Biochemist: The target is the UPF0235 protein SAMN05428979_3401 from Alphaproteobacteria: MNARSPRPFEQVAGGGLRLRVRVTPKAAHDRVDGVVTRDDGLCVLKLRVRAVPDKGAANRAVIAFVARLLGLPKRDVRLVSGAAARVKLLELDADAQELAARLCSICDRAG

The starting design is an 85-residue minibinder: SREALLAAIDRFLEGGHESPILDQFDYPDGSEEAFRAQLEEMYAEAARRISPERLRRLRGSEEELVRRFLREQREDAEARAADAQ

Co-folded model of the target and the binder:
């Protein structure tokens, strides 16, 4: 039996990580809802954010929430894909091993 | 992006995977009408890139995609309601 789940993040060339998130806006609280494996096998981290479903507000809320989760300044969390989509790709500009350890902990607690 | 959309269509037509298509769209109010409008935009973009046969197959599966969308919208609404108590 494979004890490890697929992860919603990968190391990028040049350092750092890319993180896939699926966003539910209009929540009462910012929360991690867990890891979801799509029917095609790709993993995403499910998040809820308090922002209204407006693109700009949701994107800003996701960046701020992920920065807080990982202890990063907002400038080190960048939206690189999915500004108009519910699944967003974030690039995290910090040490990849430290980020991976924190993200693994977050993913394991949620799931 | 255009490449991500084509890959999502490919995963759907070749593997039956609906999630990649749903994940390409923004659901600002969760309405079925808005989703169907986004599917029409998808078909228009796909028509420039994929064969007419594959486009017909994609369009022929619209109700399947809509059912998946509506299920996910219900799940999201239930989660927001539970969070708000």
């Amino acid at each position: 039996m494979n004890a490890r789940s697929p992860r919603p993040f990968e190391q990028v060339a040049g350092g750092g990580l890319r993180l896939r998130v699926r966003v539910t806006p209009k929540a009462a609280h910012d929360r991690v809802d867990g890891v979801v494996t799509r029917d095609d096998g790709l993993c995403v981290l499910k998040l809820r954010v308090r922002a209204v479903p407006d693109k700009g507000a949701a994107n800003r809320a996701v960046i701020a929430f992920v920065a807080r989760l990982l202890g990063l300044p907002k400038r080190d969390v960048r939206l690189v894909s999915g500004a108009a989509a519910r699944v967003k790709l974030l690039e995290l500009d910090a040490d990849a091993q430290e980020l991976a350890a924190r993200l693994c902990s977050i993913c394991d607690r949620a799931g | 992006s255009r490449e991500a959309l084509l890959a999502a269509i490919d995963r759907f037509l070749e593997g039956g995977h609906e999630s990649p298509i749903l994940d390409q769209f923004d659901y600002p109010d969760g309405s079925e009408e808005a989703f169907r409008a986004q599917l029409e935009e998808m078909y228009a973009e796909a028509a420039r890139r994929i064969s007419p046969e594959r486009l017909r197959r994609l369009r022929g599966s619209e109700e399947e995609l809509v059912r998946r969308f509506l299920r996910e919208q219900r799940e999201d609404a239930e989660a927001r309601a539970a969070d708000a108590q």

Where do they meet?

Structural biologist: On target strands carrying R22, T24, R31, R38 and R48, and neighboring loops including P25–H29, acidic D39–D40 and A84–V87. The binder mainly presents helices 2 and 4 and adjoining loops. All structures and binding changes here are computed, not measured.

Biochemist: True or false: R68W, D76S and D83S together change binding very little.

Structural biologist: False; predicted binding deteriorates sharply. Binder R68 originally pairs with target D39, D76 grazes target T24, and D83 pairs with target R31 and R48. All three charges disappear, but this candidate cannot be placed reliably, leaving the cause unclear.

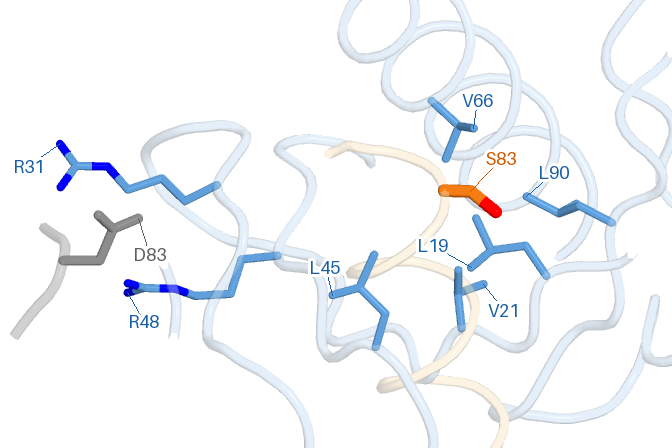
D83S overlaid on the earlier pose near target R31 and R48, with the old side chain gray, the new orange and target residues blue. In every panel, a dashed line is a polar contact in that particular model; only those that persist from model to model count as bonds in the text.

Biochemist: Say whether P20A, D76E and D83S raise binding.

Structural biologist: They don't; they lower it in the prediction. Binder P20 normally rests against target R38 and D40. Its ring goes, D83 loses its charge, and the acid at 76 lengthens. No dependable pose shows which matters.

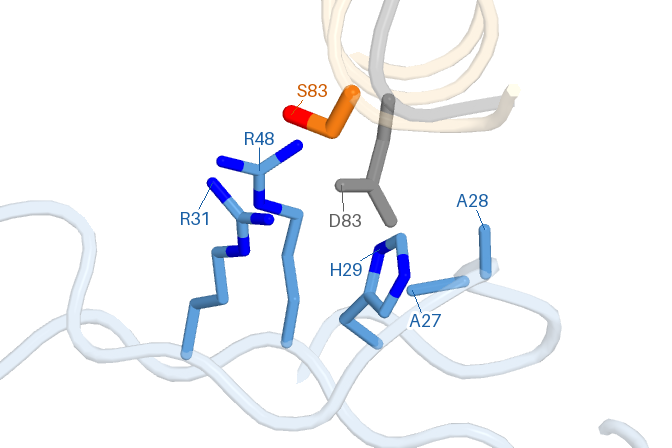
D83S overlaid on the earlier pose beside target H29, R31 and R48.

Biochemist: Do S19R and D26T reduce the binder's hold?

Structural biologist: Yes, the modelled hold is reduced. Binder S19 lies against target R38, and D26 against target A84. Arginine beside arginine could repel, though the new arrangement is uncertain.

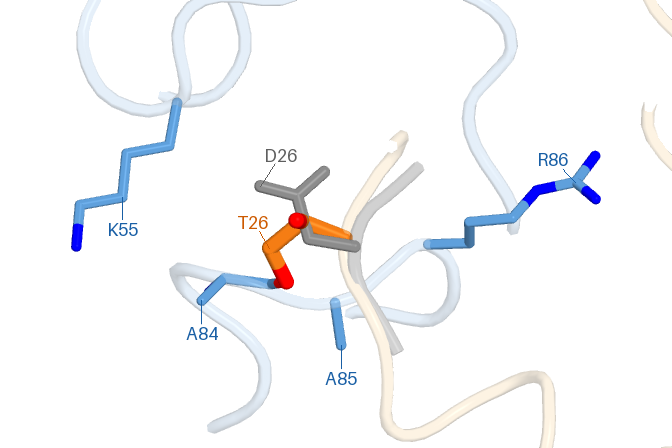
D26T with target A84, A85 and R86.

Biochemist: True or false: G16H with Y27Q makes little difference.

Structural biologist: True, as predicted. Binder loop position 16 skims target D39 either way, while Q27 gives up most of the tyrosine's packing against target R86. That packing seems dispensable here. The starting design stays.

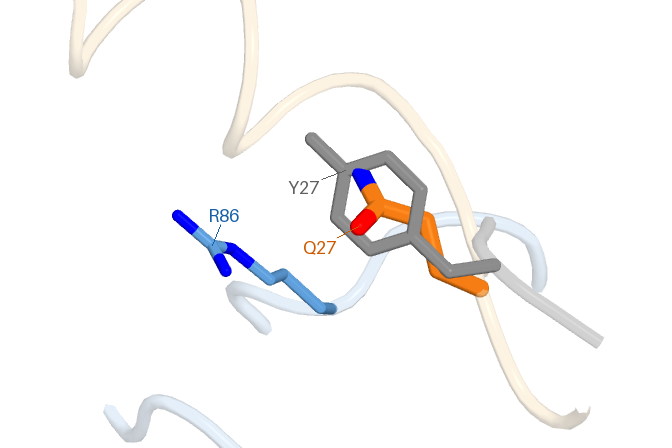
Y27Q beside target R86.

Biochemist: Say whether L22F with A79Q raises binding.

Structural biologist: It doesn't; computed binding falls steeply. Binder L22 originally brushes target R86, and A79's backbone hydrogen-bonds to target R48. Larger side chains might fit poorly, but no trustworthy pose confirms that.

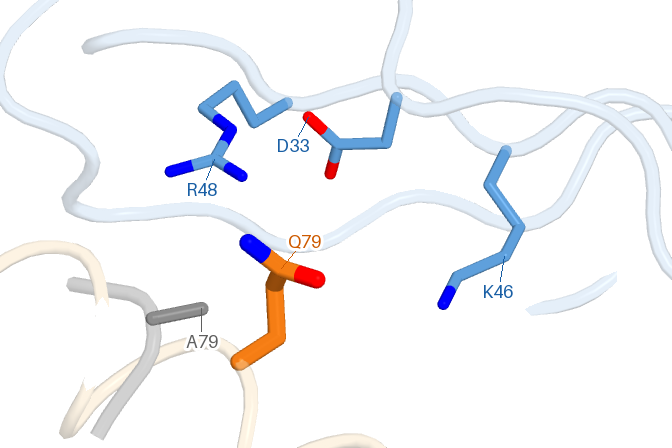
A79Q near target D33, K46 and R48.

Biochemist: Do E18V and A79V loosen the hold?

Structural biologist: No, the predicted hold becomes firmer. V18 removes a negative charge beside target D39, and V79 on helix 4 packs against target T24 and R48. Binder E75 also gains a salt bridge to target R22. Less repulsion and better packing could both contribute. This becomes the best design so far.

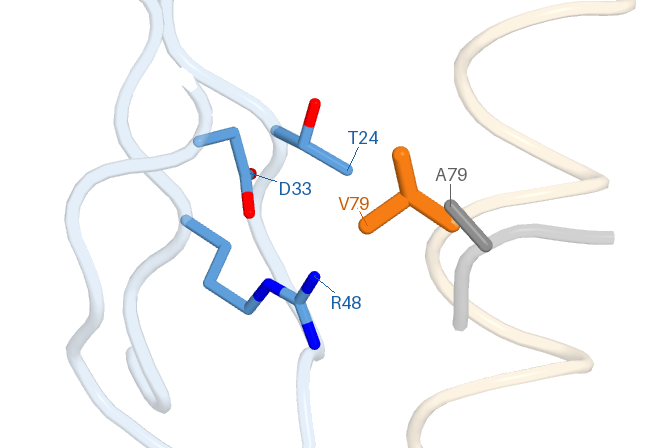
A79V with target T24, D33 and R48.

Biochemist: True or false: adding L22A and R80I changes binding very little.

Structural biologist: False; modelled binding deteriorates. A22 loses a glancing contact with target R86. Binder R80 hydrogen-bonds to the backbone of target P25 and leans on target K26, whereas I80 packs against target T24. Isoleucine's side chain cannot donate that bond, which may matter.

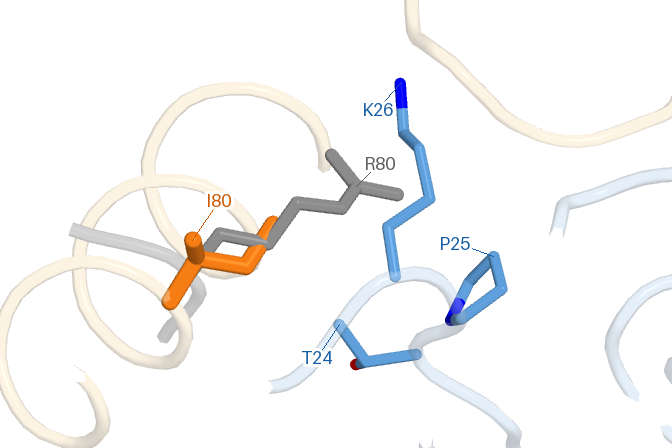
R80I beside target T24, P25 and K26.

Biochemist: Say whether P28L raises binding.

Structural biologist: It does, in the prediction. The binder's loop proline only grazes target R86, while leucine packs against target P25 and R86, and neighboring D29 reaches target P53. Greater hydrophobic reach or a freer backbone could explain it. L28 is kept.

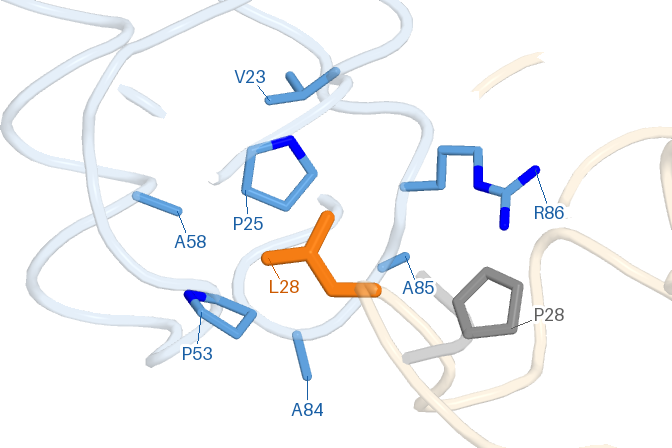
P28L near target P25, P53 and R86, with the old binder overlaid on the new pose.

Biochemist: Do H17S, S19E and D26S weaken the hold?

Structural biologist: Yes, the expected hold is weaker. S17 still hydrogen-bonds to target D39, but E19 replaces serine's hydrogen bonds to that aspartate with a like charge, plausibly repelling it. S26 also retains little contact with target A84.

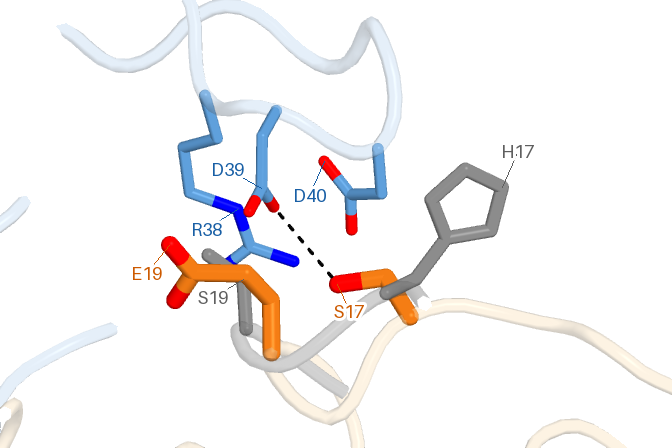
S19E and H17S with target R38, D39 and D40.

Biochemist: True or false: Y27W with A82E leaves binding much the same.

Structural biologist: False; predicted binding improves. W27 extends the packing from target R86 to P25 and A85, and forms a backbone hydrogen bond with target A84. E82 makes a salt bridge to target R48 where alanine had no lasting contact. Either could help, and both are carried forward, although binder L28 leaves its earlier partners.

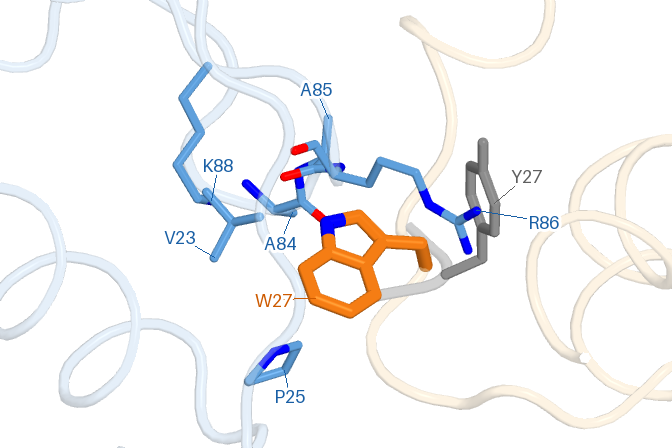
Y27W among target P25, A84, A85 and R86.

Biochemist: Say whether R11K, F25L and D83K raise binding.

Structural biologist: They do, by the computation, and all are kept. K11 loses a faint contact with target D40, and L25 stays at the margin of target A84 and A85. K83 surrenders hydrogen bonds to target A28 and H29 and a salt bridge to target R48. Binder H17 and E72 gain some packing, but the contacts don't readily explain the improvement.

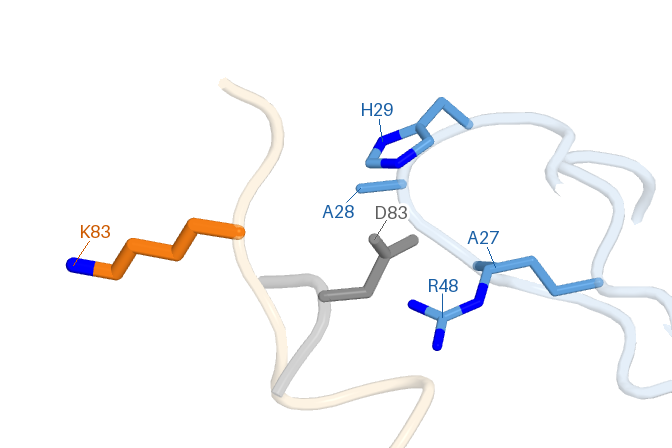
D83K near target A28, H29 and R48.

Biochemist: Do R68Q and D76A reduce the hold?

Structural biologist: Yes, the predicted hold is greatly reduced. Binder R68 has only a marginal contact with target D39 to lose. D76, however, now hydrogen-bonds to target T24 and pairs with target R86. Alanine can do neither, making D76A the likelier cause.

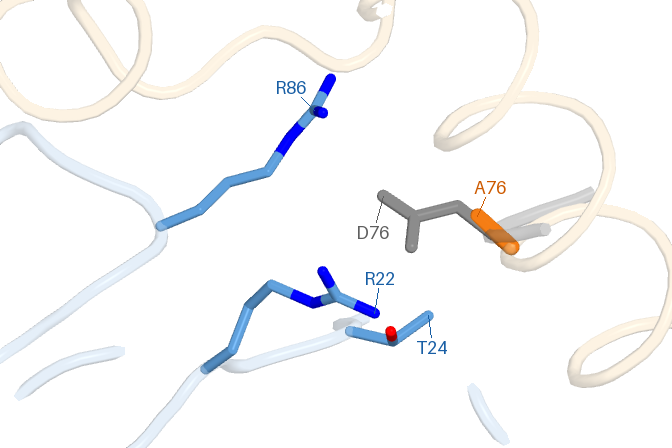
D76A with target R22, T24 and R86.

Biochemist: True or false: S19H, P20E and W27Q have little effect.

Structural biologist: False; computed binding deteriorates badly. H19 hydrogen-bonds to target R38 instead of D39, E20 loses proline's packing against target D40, and Q27 keeps the backbone bond to target A84 but leaves A85. Disturbing both patches may compound the cost.

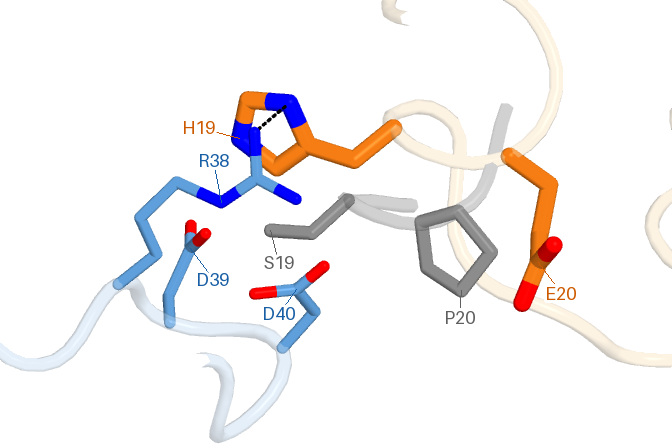
S19H and P20E beside target R38, D39 and D40.

Biochemist: Say whether H17K, S19Y and P20E strengthen binding.

Structural biologist: They don't; modelled binding drops heavily. K17 and Y19 still touch the target's acidic loop, but their predecessors' hydrogen bonds to D39 vanish, and E20 again leaves target D40. Mere contact seems a poor substitute for those bonds.

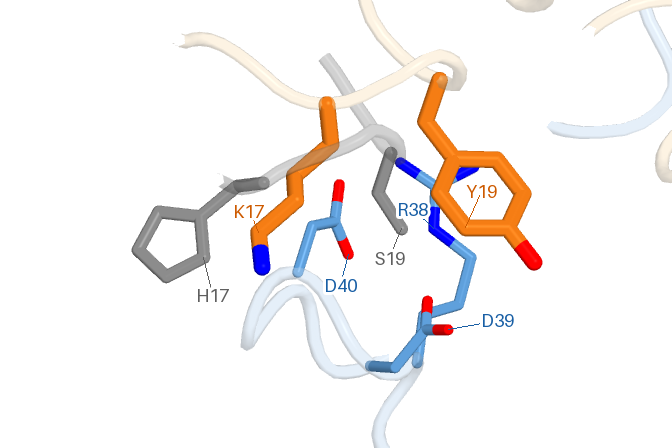
S19Y and H17K beside target R38, D39 and D40.

Biochemist: Do R68L and E72K loosen the hold?

Structural biologist: Yes, the expected hold is far weaker, with no reliable placement. Binder R68 hardly reaches target D39, but E72 bridges target R22 and R86. Lysine there would probably repel both arginines.

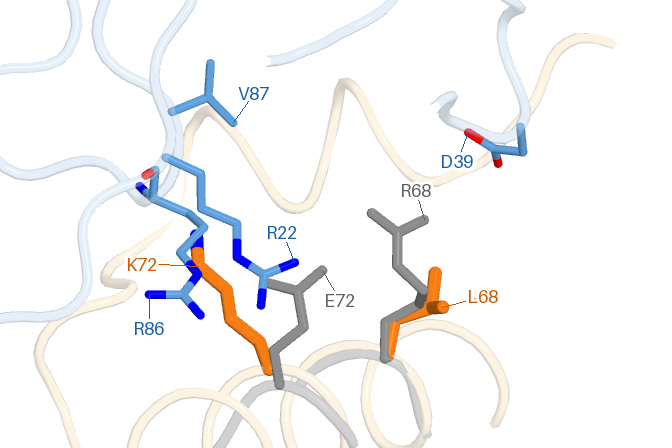
E72K and R68L overlaid on the earlier pose near target R22, D39 and R86.

Biochemist: True or false: E64S changes binding very little.

Structural biologist: True; predicted binding is flat. Serine removes a helix 4 charge near target D39 and makes no stable contact, so any repulsion there appears mild. The best design so far keeps E64.

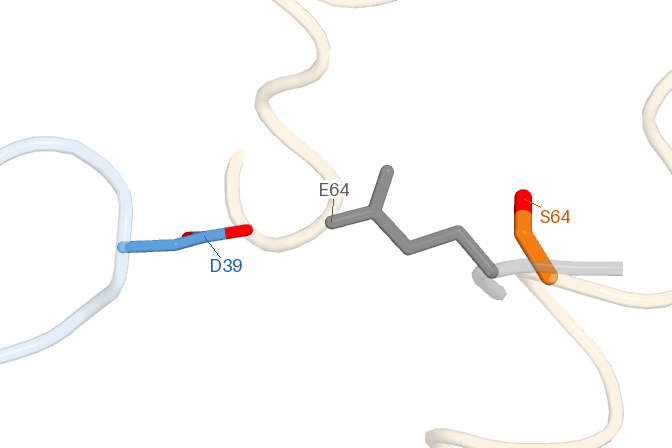
E64S near target D39.

Biochemist: Say whether H17Y, E75R and K83L raise binding.

Structural biologist: They don't; computed binding is much lower and the pose uncertain. Binder H17 normally hydrogen-bonds to the backbone of target D39, E75 pairs with target R22, and K83 merely skims target A28. The charge reversal at 75 and the lost histidine are both suspects.

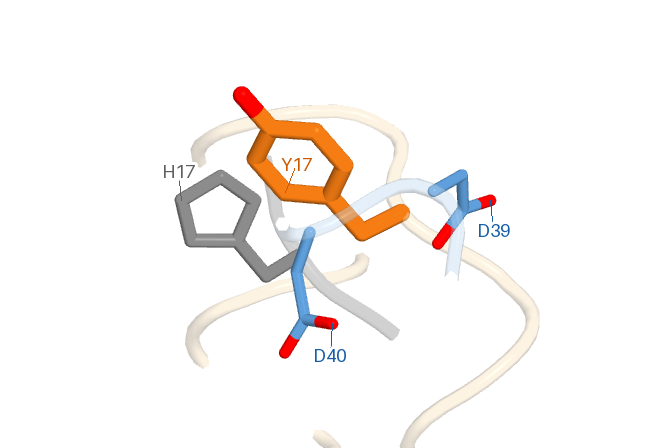
H17Y beside target D39 and D40.

Biochemist: Do E72A and E82D reduce the hold?

Structural biologist: Yes, the modelled hold weakens greatly. D82 keeps the salt bridge to target R48 and adds one to R31, whereas A72 touches target R86 but loses the bridges to it and R22. That points to E72A, without isolating it.

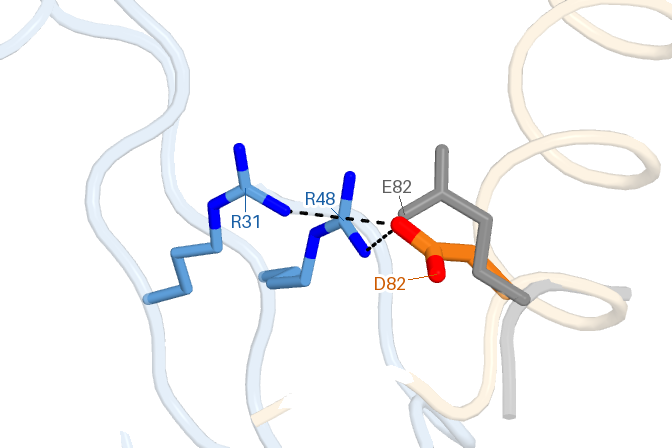
E82D with target R31 and R48.

Biochemist: True or false: D29Y, R80D and K83E hardly alter binding.

Structural biologist: False; predicted binding deteriorates severely. Y29 packs against target P53, while D80 and E83 pair with target R48 and R31, respectively. Yet the binder shifts, losing hydrogen bonds from R80 to target P25, S19 to target D39 and W27 to target A84. The new salt bridges may draw this candidate out of a better fit.

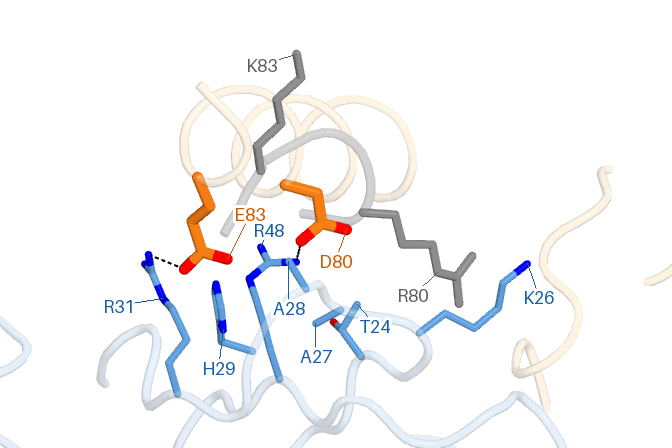
R80D and K83E near target K26, R31 and R48.

Biochemist: Which design comes out best overall?

Structural biologist: The one carrying R11K, E18V, F25L, Y27W, P28L, A79V, A82E and D83K. Its interface is modelled confidently, and its predicted binding far exceeds the starting design's: SREALLAAIDKFLEGGHVSPILDQLDWLDGSEEAFRAQLEEMYAEAARRISPERLRRLRGSEEELVRRFLREQREDAEVRAEKAQ

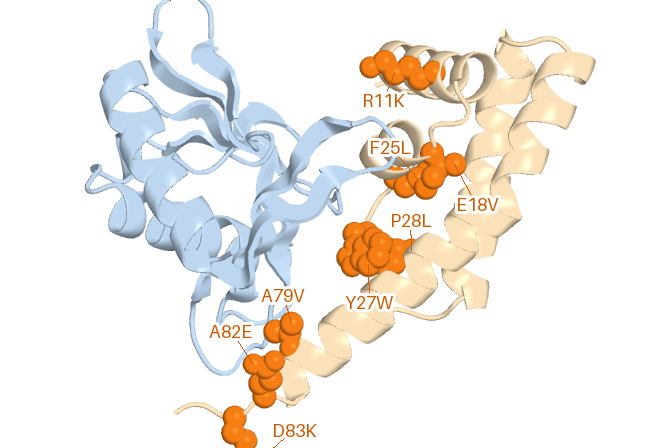
The final complex, with the target pale blue, the binder pale orange and side chains that differ from the start as orange spheres.

Biochemist: What does this target want from a binder?

Structural biologist: The predictions favor acids along helix 4 and just beyond it: E72, E75, D76 and E82, facing target R22, R86 and R48. Among them, compact, nonpolar V79 packs against target T24 and R48, and R80 donates a hydrogen bond to the target backbone. At the target's acidic loop, they favor hydrogen bonding from binder H17 and small S19, with uncharged V18 and P20's ring alongside. In the binder's following loop, they favor a broad aromatic at 27 and leucine at 28, the only gain traced to a single mutation.

They disfavor candidates that strip or reverse the helix 4 acids, put bulky residues at 19, or bring acids at 19 or 20 toward target D39 and D40. Extra salt bridges are not expected to help if they displace the rest of the interface.